# Side-chain changes in a minibinder against NADH-quinone oxidoreductase subunit C

The target was subunit C of NADH-quinone oxidoreductase, or possibly one domain of it, from an unclassified member of the Bacteroidota.

Target sequence: MPAIPTEIIEEKLKARFPESILQSVMHDIHTLVVDKNKILEIIKYLYEEETLGFRFLTTLCGLHFPKQTGAEIGAMYQLHNLETNTRIRLKAFMPVEKPEIDSVTPVFSSANWQERETYDFFGIIFKGHPNLKRILNLDTMEVFPLRKEYPLQENTRKDKDDKWFGR

The starting design was a helical minibinder of 82 residues: GKSLEELIEALKKAMERFQNSPPTDEGEEIAKEVIELRLEIVRKLADVEDEEKQIEVMEYLVYTFFQIIAFFKAKYGPGFDV

Predicted complex (target, then binder):
């Protein structure tokens, strides 16, 4: 199927979120800067709206621009509509002193680990994340099975099963 | 210290070794090397003014992250968590 035209995406987003689409440009990938306070609603709309259907989150990461005063920390989301092979990028910026944004895990459960990594690297608080805590610690590479639950036992069979992973 | 490009090249080389490693203690030592390089790279990102370069680097780090998680799930079981 043909790609969704850039102008259709913009028109629908600006109609639904009239003051929250702060910038829209098309270079290699259609990129929108959006109000950080609307990120979850915008992503939910992109997911659910029948003519948009962005059902795949390919990338979630942080960005850091110290010279961008008052908006030094960014969260970047790449979404994909596989049926039309249409990709978009969303960016939301926040001040380094209080980098908070709604978690998108209610729409994309796959965002769980990516938000945790982003928190670990950039300090962004993803509000509503079901389990937002630090992930990797280079100082202890018996890292997670031994550090929290098994201080003196290795290879114990008290491991959590996989349905607890990311609760 | 090392430049961002030198760190990325070192990470790529470490990832080549890591991807072919079984979930053993030797493989975990490579994972520690990968984790360290990822952190050094993140510390350098603030110096990169080119947004597309930051995104390119971060996309590679996201890829390496999921490889690390897959390795630890294979070694310690599907219930692995941080």
């Amino acid at each position: 199927m043909p790609a969704i035209p850039t102008e259709i995406i913009e028109e629908k987003l600006k109609a639904r979120f009239p003051e929250s689409i702060l910038q829209s440009v098309m270079h290699d990938i259609h990129t929108l800067v959006v109000d950080k306070n609307k990120i979850l609603e915008i992503i939910k709309y992109l997911y659910e709206e029948e003519t948009l259907g962005f059902r795949f989150l390919t990338t979630l990461c942080g960005l850091h621009f110290p010279k961008q005063t008052g908006a030094e920390i960014g969260a970047m989301y790449q979404l994909h509509n596989l049926e039309t092979n249409t990709r978009i990028r969303l960016k939301a910026f926040m001040p380094v002193e209080k980098p908070e944004i709604d978690s998108v895990t209610p729409v994309f459960s796959s965002a769980n680990w990516q938000e945790r990594e982003t928190y670990d690297f950039f300090g962004i608080i993803f509000k509503g994340h079901p389990n937002l805590k630090r992930i990797l610690n280079l100082d202890t590479m018996e890292v997670f099975p031994l550090r929290k639950e098994y201080p003196l036992q290795e290879n114990t069979r008290k491991d959590k099963d996989d349905k607890w992973f990311g609760r | 210290g090392k430049s961002l490009e030198e760190l990325i090249e070192a990470l790529k080389k470490a990832m080549e070794r890591f991807q072919n490693s079984p979930p053993t203690d030797e493989g975990e030592e490579i994972a520690k090397e990968v984790i360290e390089l990822r952190l050094e790279i993140v510390r350098k990102l603030a110096d990169v003014e080119d947004e597309e370069k930051q995104i390119e680097v971060m996309e590679y780090l996201v890829y390496t992250f999921f490889q690390i998680i897959a390795f630890f799930k294979a070694k310690y079981g599907p219930g692995f968590d941080v």

The site on the target spanned strands (including Leu63, Arg89 and Lys91), a helical stretch (Trp113 to Phe122) and loops (including Lys67 and Leu136). The binder faced it with its second and third helices and its C-terminal tail. All structures and outcomes came from computational prediction and may differ from real binding. Each candidate was built on, and compared with, the best design so far, called the working design.

Candidate 1. Q54G+D81S changed binder Gln54, which hydrogen-bonded to the backbone of target His64 and lay against target Phe65, and binder Asp81, which formed a salt bridge with target Arg116. Computationally, this candidate bound far less favorably than the starting design. It could not be placed reliably on the target. The loss of both polar links, or the helix-weakening effect of glycine, may have been responsible.

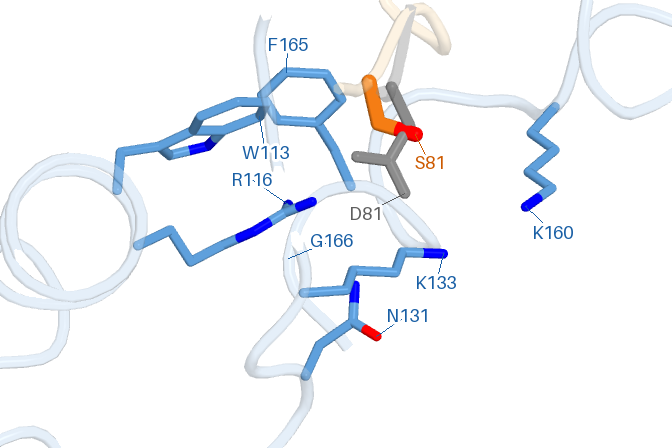
D81S, laid onto the earlier pose, near target Trp113, Arg116 and Lys133, with the old side chain gray, the new one orange and target residues blue. Throughout, dashed lines are the polar contacts of just the one model drawn; a bond that most other predictions lack is treated as absent in the text.

Candidate 2. E49D+Q54W shortened binder Glu49, the salt-bridge partner of target Lys67, and enlarged binder Gln54 beside target His64. Predicted affinity turned out lower. Asp49 made no lasting contact, while Trp54 bonded to the backbone of target Gly62 and touched Leu63, His64 and Phe122. The binder shifted, bringing its Glu52 near the like-charged target Asp28. Aspartate was probably too short for the bridge, and tryptophan too bulky for the original fit.

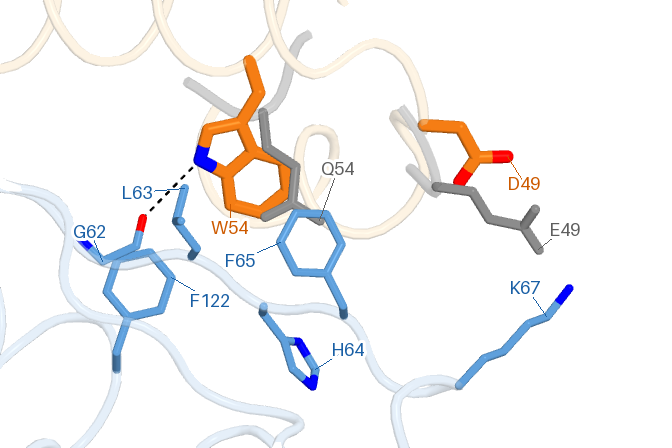
Q54W and E49D with target Gly62, His64, Lys67 and Phe122.

Candidate 3. P22E+L39K replaced binder Pro22, a loop residue without steady target contact, and binder Leu39, which rested on target Phe121. The model indicated a gain in affinity, and this became the working design. Neither new residue engaged the target consistently, but binder Leu45 now met target Phe122 and binder Tyr76 moved from target Pro145 to Val143. The contacts at the changed positions did not explain the gain.

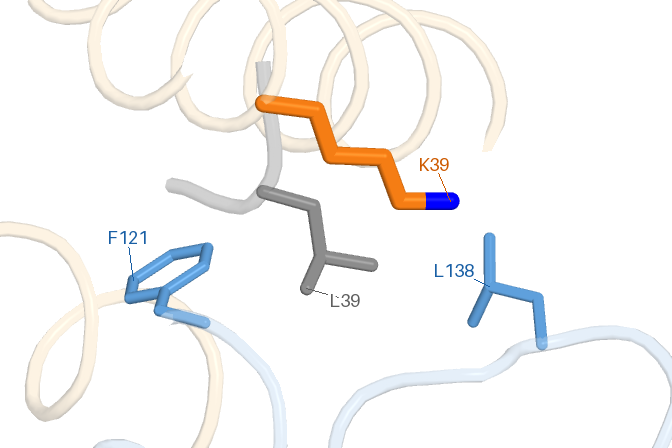
L39K with target Phe121 and Leu138.

Candidate 4. Q54Y+F80W altered binder Gln54, then touching target Leu63 and Phe65 and bonded to His64, and binder Phe80, which lay on target Met141 and Val143. The predicted direction of binding was sharply downward. Tyr54 bonded to the target Gly62 backbone instead, and Trp80 moved to target Ile135. Binder Leu45 and Ala46 lost their packing, and binder Glu52 again approached target Asp28. The resemblance to candidate 2 suggested that a large ring at position 54 displaced the binder.

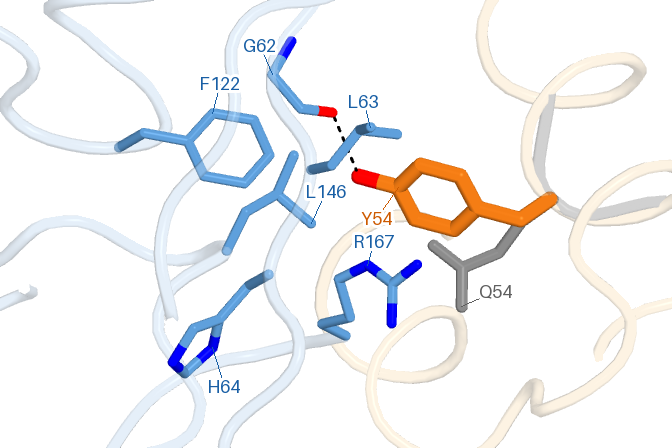
Q54Y, with the old binder laid onto the new pose, near target Gly62, Leu63, His64 and Arg167.

Candidate 5. E52I+E59R removed two binder acids: Glu52, paired with target Arg89, and Glu59, hydrogen-bonded to target Gln78. Per the model, binding moved downward. In a shifted pose, Ile52 only grazed target His27, Asp28 and Arg89, and Arg59 bonded to target Thr59. Giving up a salt bridge while adding positive charge near target Arg89 was a plausible cause.

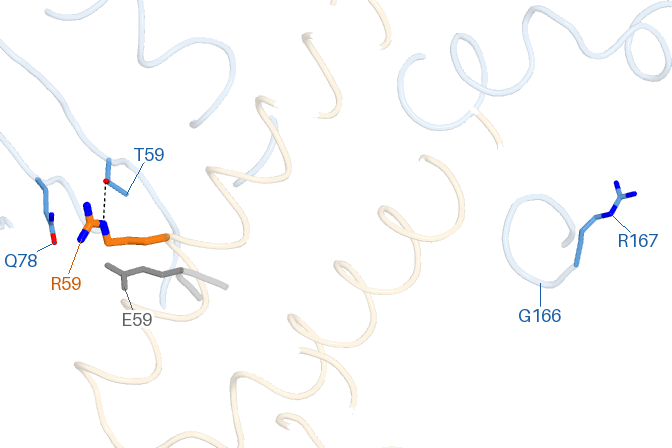
E59R with target Thr59, Gln78 and Arg167.

Candidate 6. A46L+F65R changed binder Ala46, which sat against target His64 and Pro66, and binder Phe65, which lay among target Trp113, Glu117, Ile135 and Leu136. Computationally, the candidate bound much less favorably than the working design. No dependable binding arrangement emerged. Arginine may have been poorly suited to a largely nonpolar pocket despite the nearby acid, and leucine may have crowded position 46.

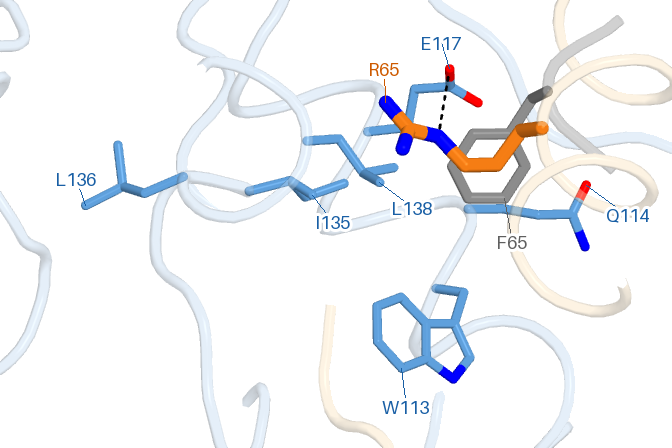
F65R with target Trp113, Glu117, Ile135 and Leu136.

Candidate 7. Y63R+K73E replaced binder Tyr63, which had no regular target partner, and binder Lys73, which leaned on target Trp113. Predicted affinity was essentially unchanged, and the working design was kept. Neither new side chain held a contact. Binder Phe72 gained one with target Met141, while binder Leu45 and Tyr76 lost theirs. Both changed positions appeared peripheral, although offsetting effects were possible.

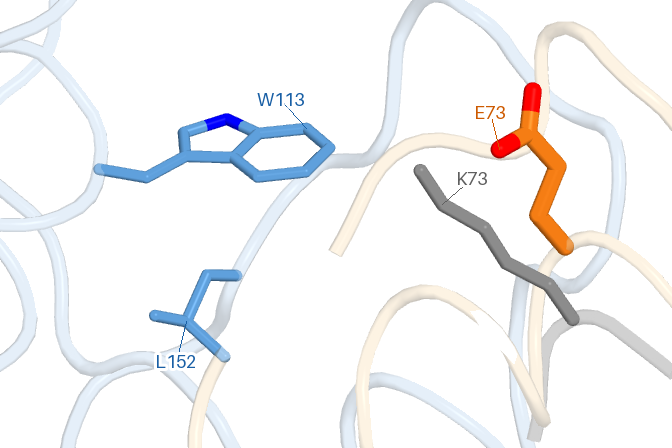
K73E with target Trp113 and Leu152.

Candidate 8. V48F+I69Y put aromatic rings in place of binder Val48, which brushed target Phe65, and binder Ile69, which packed against target Trp113. The model indicated a large loss in affinity. Phe48 found no stable partner. Tyr69 still met Trp113, but the binder moved and lost packing on target Phe122 and Pro66. The added bulk may have prevented both ends of the interface from seating together.

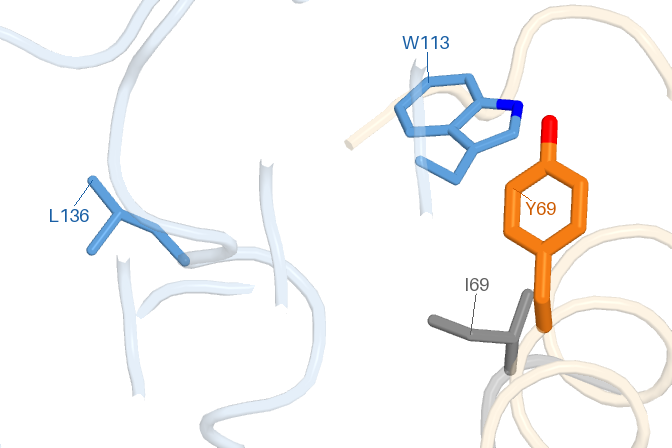
I69Y with target Trp113 and Leu136.

Candidate 9. V62T+Y76F added a hydroxyl at binder Val62, loosely adjacent to target Leu60, Cys61, Gln114 and Glu117, and removed one from binder Tyr76, which touched target Val143. The computed trend in binding was downward. Thr62 hydrogen-bonded to target Glu117, and Phe76 moved to target Phe144. The pose shifted, and binder Leu45 and Phe66 left target Phe122 and Gln114, respectively. The new bond apparently did not offset the rearrangement or the cost of burying a polar group.

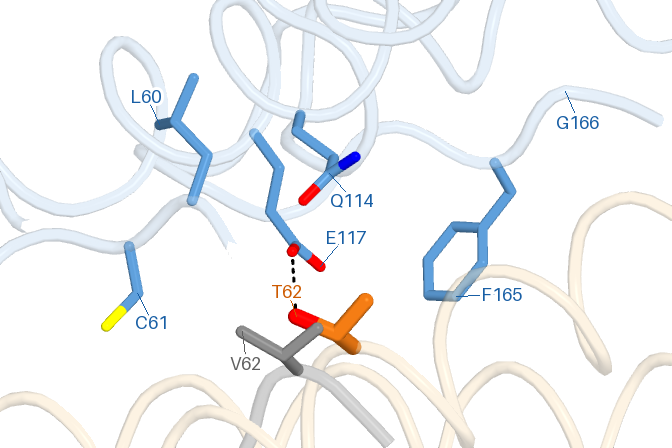
V62T with target Cys61, Gln114 and Glu117.

Candidate 10. E51Y+I55W changed binder Glu51, which bridged to target Lys91 and touched target Phe65, and binder Ile55, which lay on target Leu63 and Arg89. Per the model, binding moved steeply downward. The position of the binder became uncertain. Two large rings probably overfilled the space against the target strands, and the charge partner of Lys91 was gone.

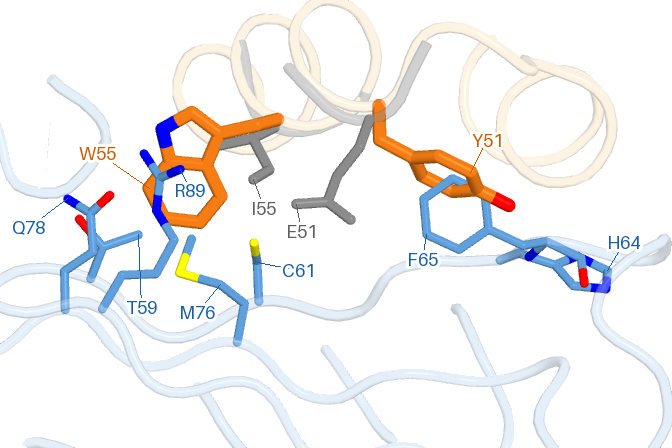
E51Y and I55W, laid onto the earlier pose, near target Phe65, Met76 and Arg89.

Candidate 11. L45H+E52I replaced binder Leu45, in contact with target Phe122, and binder Glu52, the partner of target Arg89. Computationally, this candidate bound far less favorably. His45 stayed on Phe122 and Ile52 reached target His27, but the pose changed. As in candidate 5, the Arg89 bridge was lost, and a more polar residue against Phe122 may have added to the penalty.

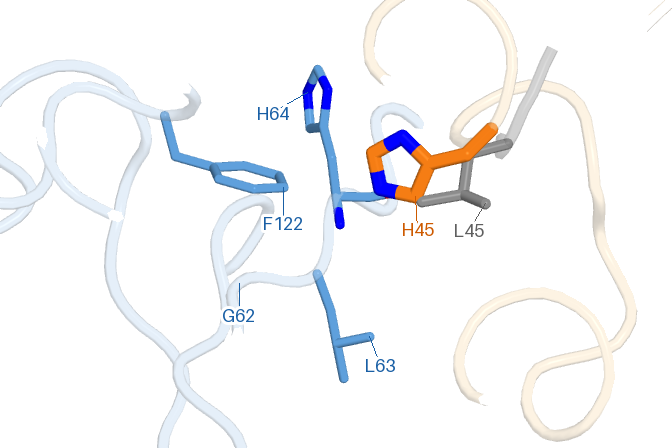
L45H with target Leu63, His64 and Phe122.

Candidate 12. E51R+D81Q reversed the charge of binder Glu51, paired with target Lys91, and neutralized binder Asp81, then only lightly touching target Trp113, Arg116, Glu142 and Phe144. Predicted affinity turned out much lower. The model settled on no trustworthy pose. Repulsion between binder Arg51 and target Lys91 was a likely contributor, though the two changes could not be separated.

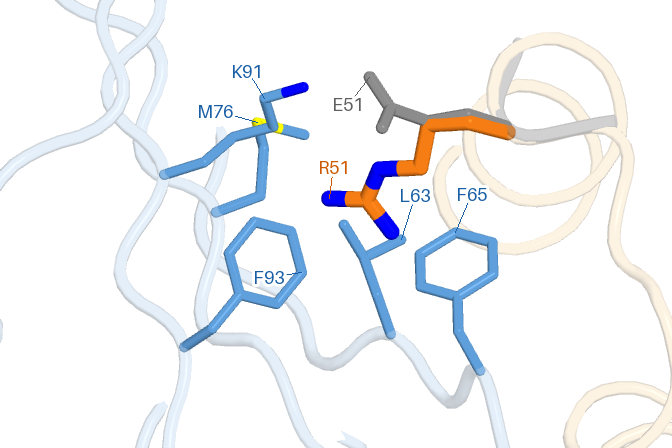
E51R, laid onto the earlier pose, near target Phe65, Lys91 and Phe93.

Candidate 13. E49L+I69W changed binder Glu49, which packed and paired with target Lys67, and binder Ile69, on target Trp113. The model showed a large loss in affinity. Leu49 merely skimmed target Phe65, while Trp69 touched target Trp113 and Ile135 in a displaced pose. This echoed the broken bridge of candidate 2 and the bulky ring of candidate 8, and either could have mattered.

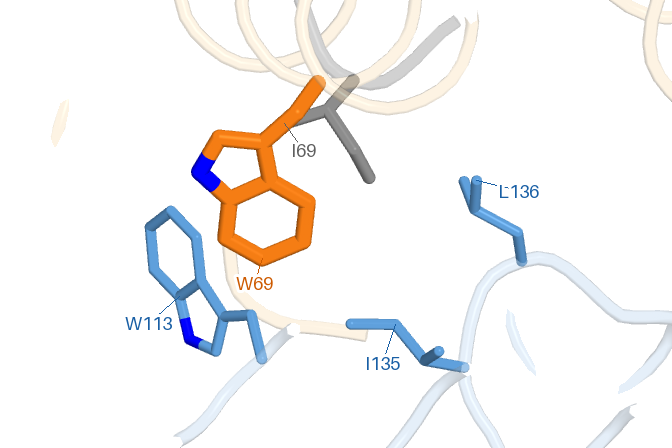
I69W with target Trp113, Ile135 and Leu136.

Candidate 14. A46P+I68L altered binder Ala46, against target His64 and Pro66, and binder Ile68, against target Leu136. The predicted direction of binding was upward, and this became the working design. Both new residues kept the same partners, and the pose adjusted so that binder Phe72 also reached Leu136. Compact proline near the end of the second helix may have fitted where leucine had not, or Leu68 may have improved the nonpolar packing.

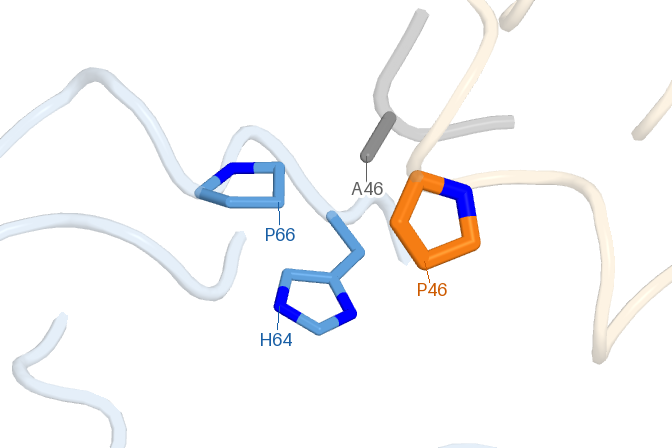
A46P with target His64 and Pro66.

Candidate 15. Q54Y+D81G changed binder Gln54, still bonded to target His64, and binder Asp81, now touching target Trp113 and bridging to Arg116. Per the model, binding moved far downward. Gly81 made backbone hydrogen bonds with target Arg116 and Asn131. Tyr54 again bonded to target Gly62, binder Glu52 neared target Asp28, and the salt bridge to target Lys67 broke. This recurring displacement implicated the ring at position 54, although the lost acid may also have counted.

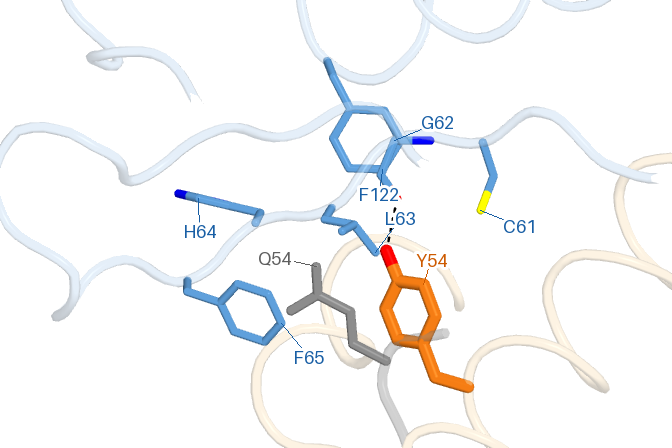
Q54Y with target Gly62, Leu63, His64 and Phe65.

Candidate 16. F65L+F80W reduced binder Phe65, among target Trp113, Glu117, Ile135 and Leu136, and enlarged binder Phe80, which was in faint contact with Trp113. Computationally, the candidate bound less favorably than the working design. Leu65 retained only Trp113 and Glu117, and Trp80 settled on Trp113. The binder shifted, its Phe72 left target Leu136, and its Glu59 lost a bridge to target Arg89. Reduced coverage of Leu136 may have been the cost.

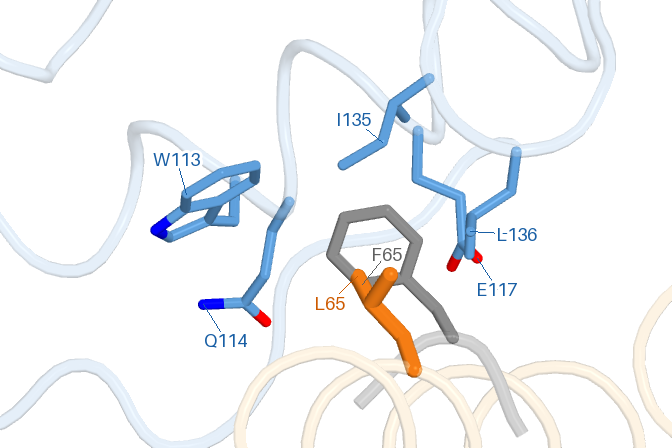
F65L with target Trp113, Glu117, Ile135 and Leu136.

Candidate 17. R43E+F65L reversed the charge of binder Arg43, which had no persistent target contact, and again reduced binder Phe65 in the pocket between target Trp113 and Leu136. Predicted affinity turned out higher, and both changes were kept. Glu43 made no steady contact. In an adjusted pose, Leu65 touched target Gln114, Glu117 and Leu136, while binder Val62 reached Gln114 and binder Phe66 reached Trp113. Because candidate 16 shared F65L, the difference lay in adding R43E, omitting F80W, or both. Leucine seemed acceptable here but was not shown to be beneficial alone.

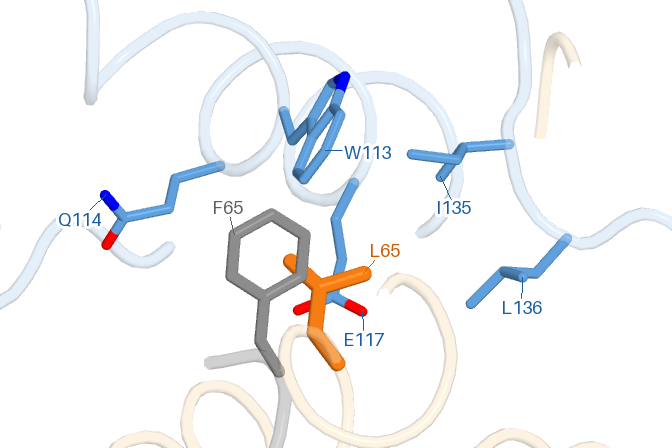
F65L with target Trp113, Gln114, Glu117 and Leu136.

Candidate 17 was the best design overall, carrying P22E+L39K+R43E+A46P+F65L+I68L. It was predicted to bind far better than the starting design, with a confidently modelled interface.

Final sequence: GKSLEELIEALKKAMERFQNSEPTDEGEEIAKEVIELRKEIVEKLPDVEDEEKQIEVMEYLVYTLFQLIAFFKAKYGPGFDV

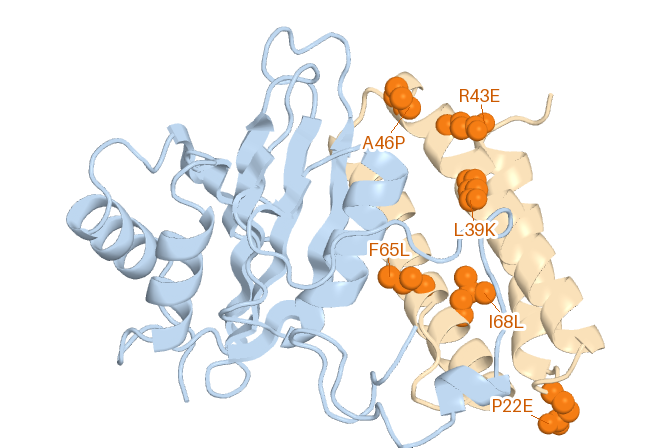
The final complex, with the target pale blue, the binder pale orange and side chains differing from the start shown as orange spheres.

Changes were always made in pairs, so preferences at single positions remained inferences. The predictions favored a nonpolar core of closely fitting side chains. Binder Ile35, Leu65, Leu68 and Phe72 covered target Leu136, and binder Phe66 and Ile69 lay on target Trp113. Binder Val42, Leu45 and Met58 covered target Phe121 and Phe122, binder Ile55 met target Leu63, and the compact binder Pro46 sat against target His64 and Pro66.

Around this core, the predictions favored binder acids facing target bases: Glu49 with Lys67, Glu51 with Lys91, Glu52 with Arg89, and Asp81 with Arg116 and Lys133. Binder Arg38 paired with target Glu117, and glutamine was preferred at binder position 54 for its bond to the target His64 backbone. Candidates fared worse in the model when they removed or shortened those acids, put large aromatics at binder positions 54, 55 or 69, enlarged position 80 to tryptophan, or brought polar or charged groups into positions 45, 62 or 65.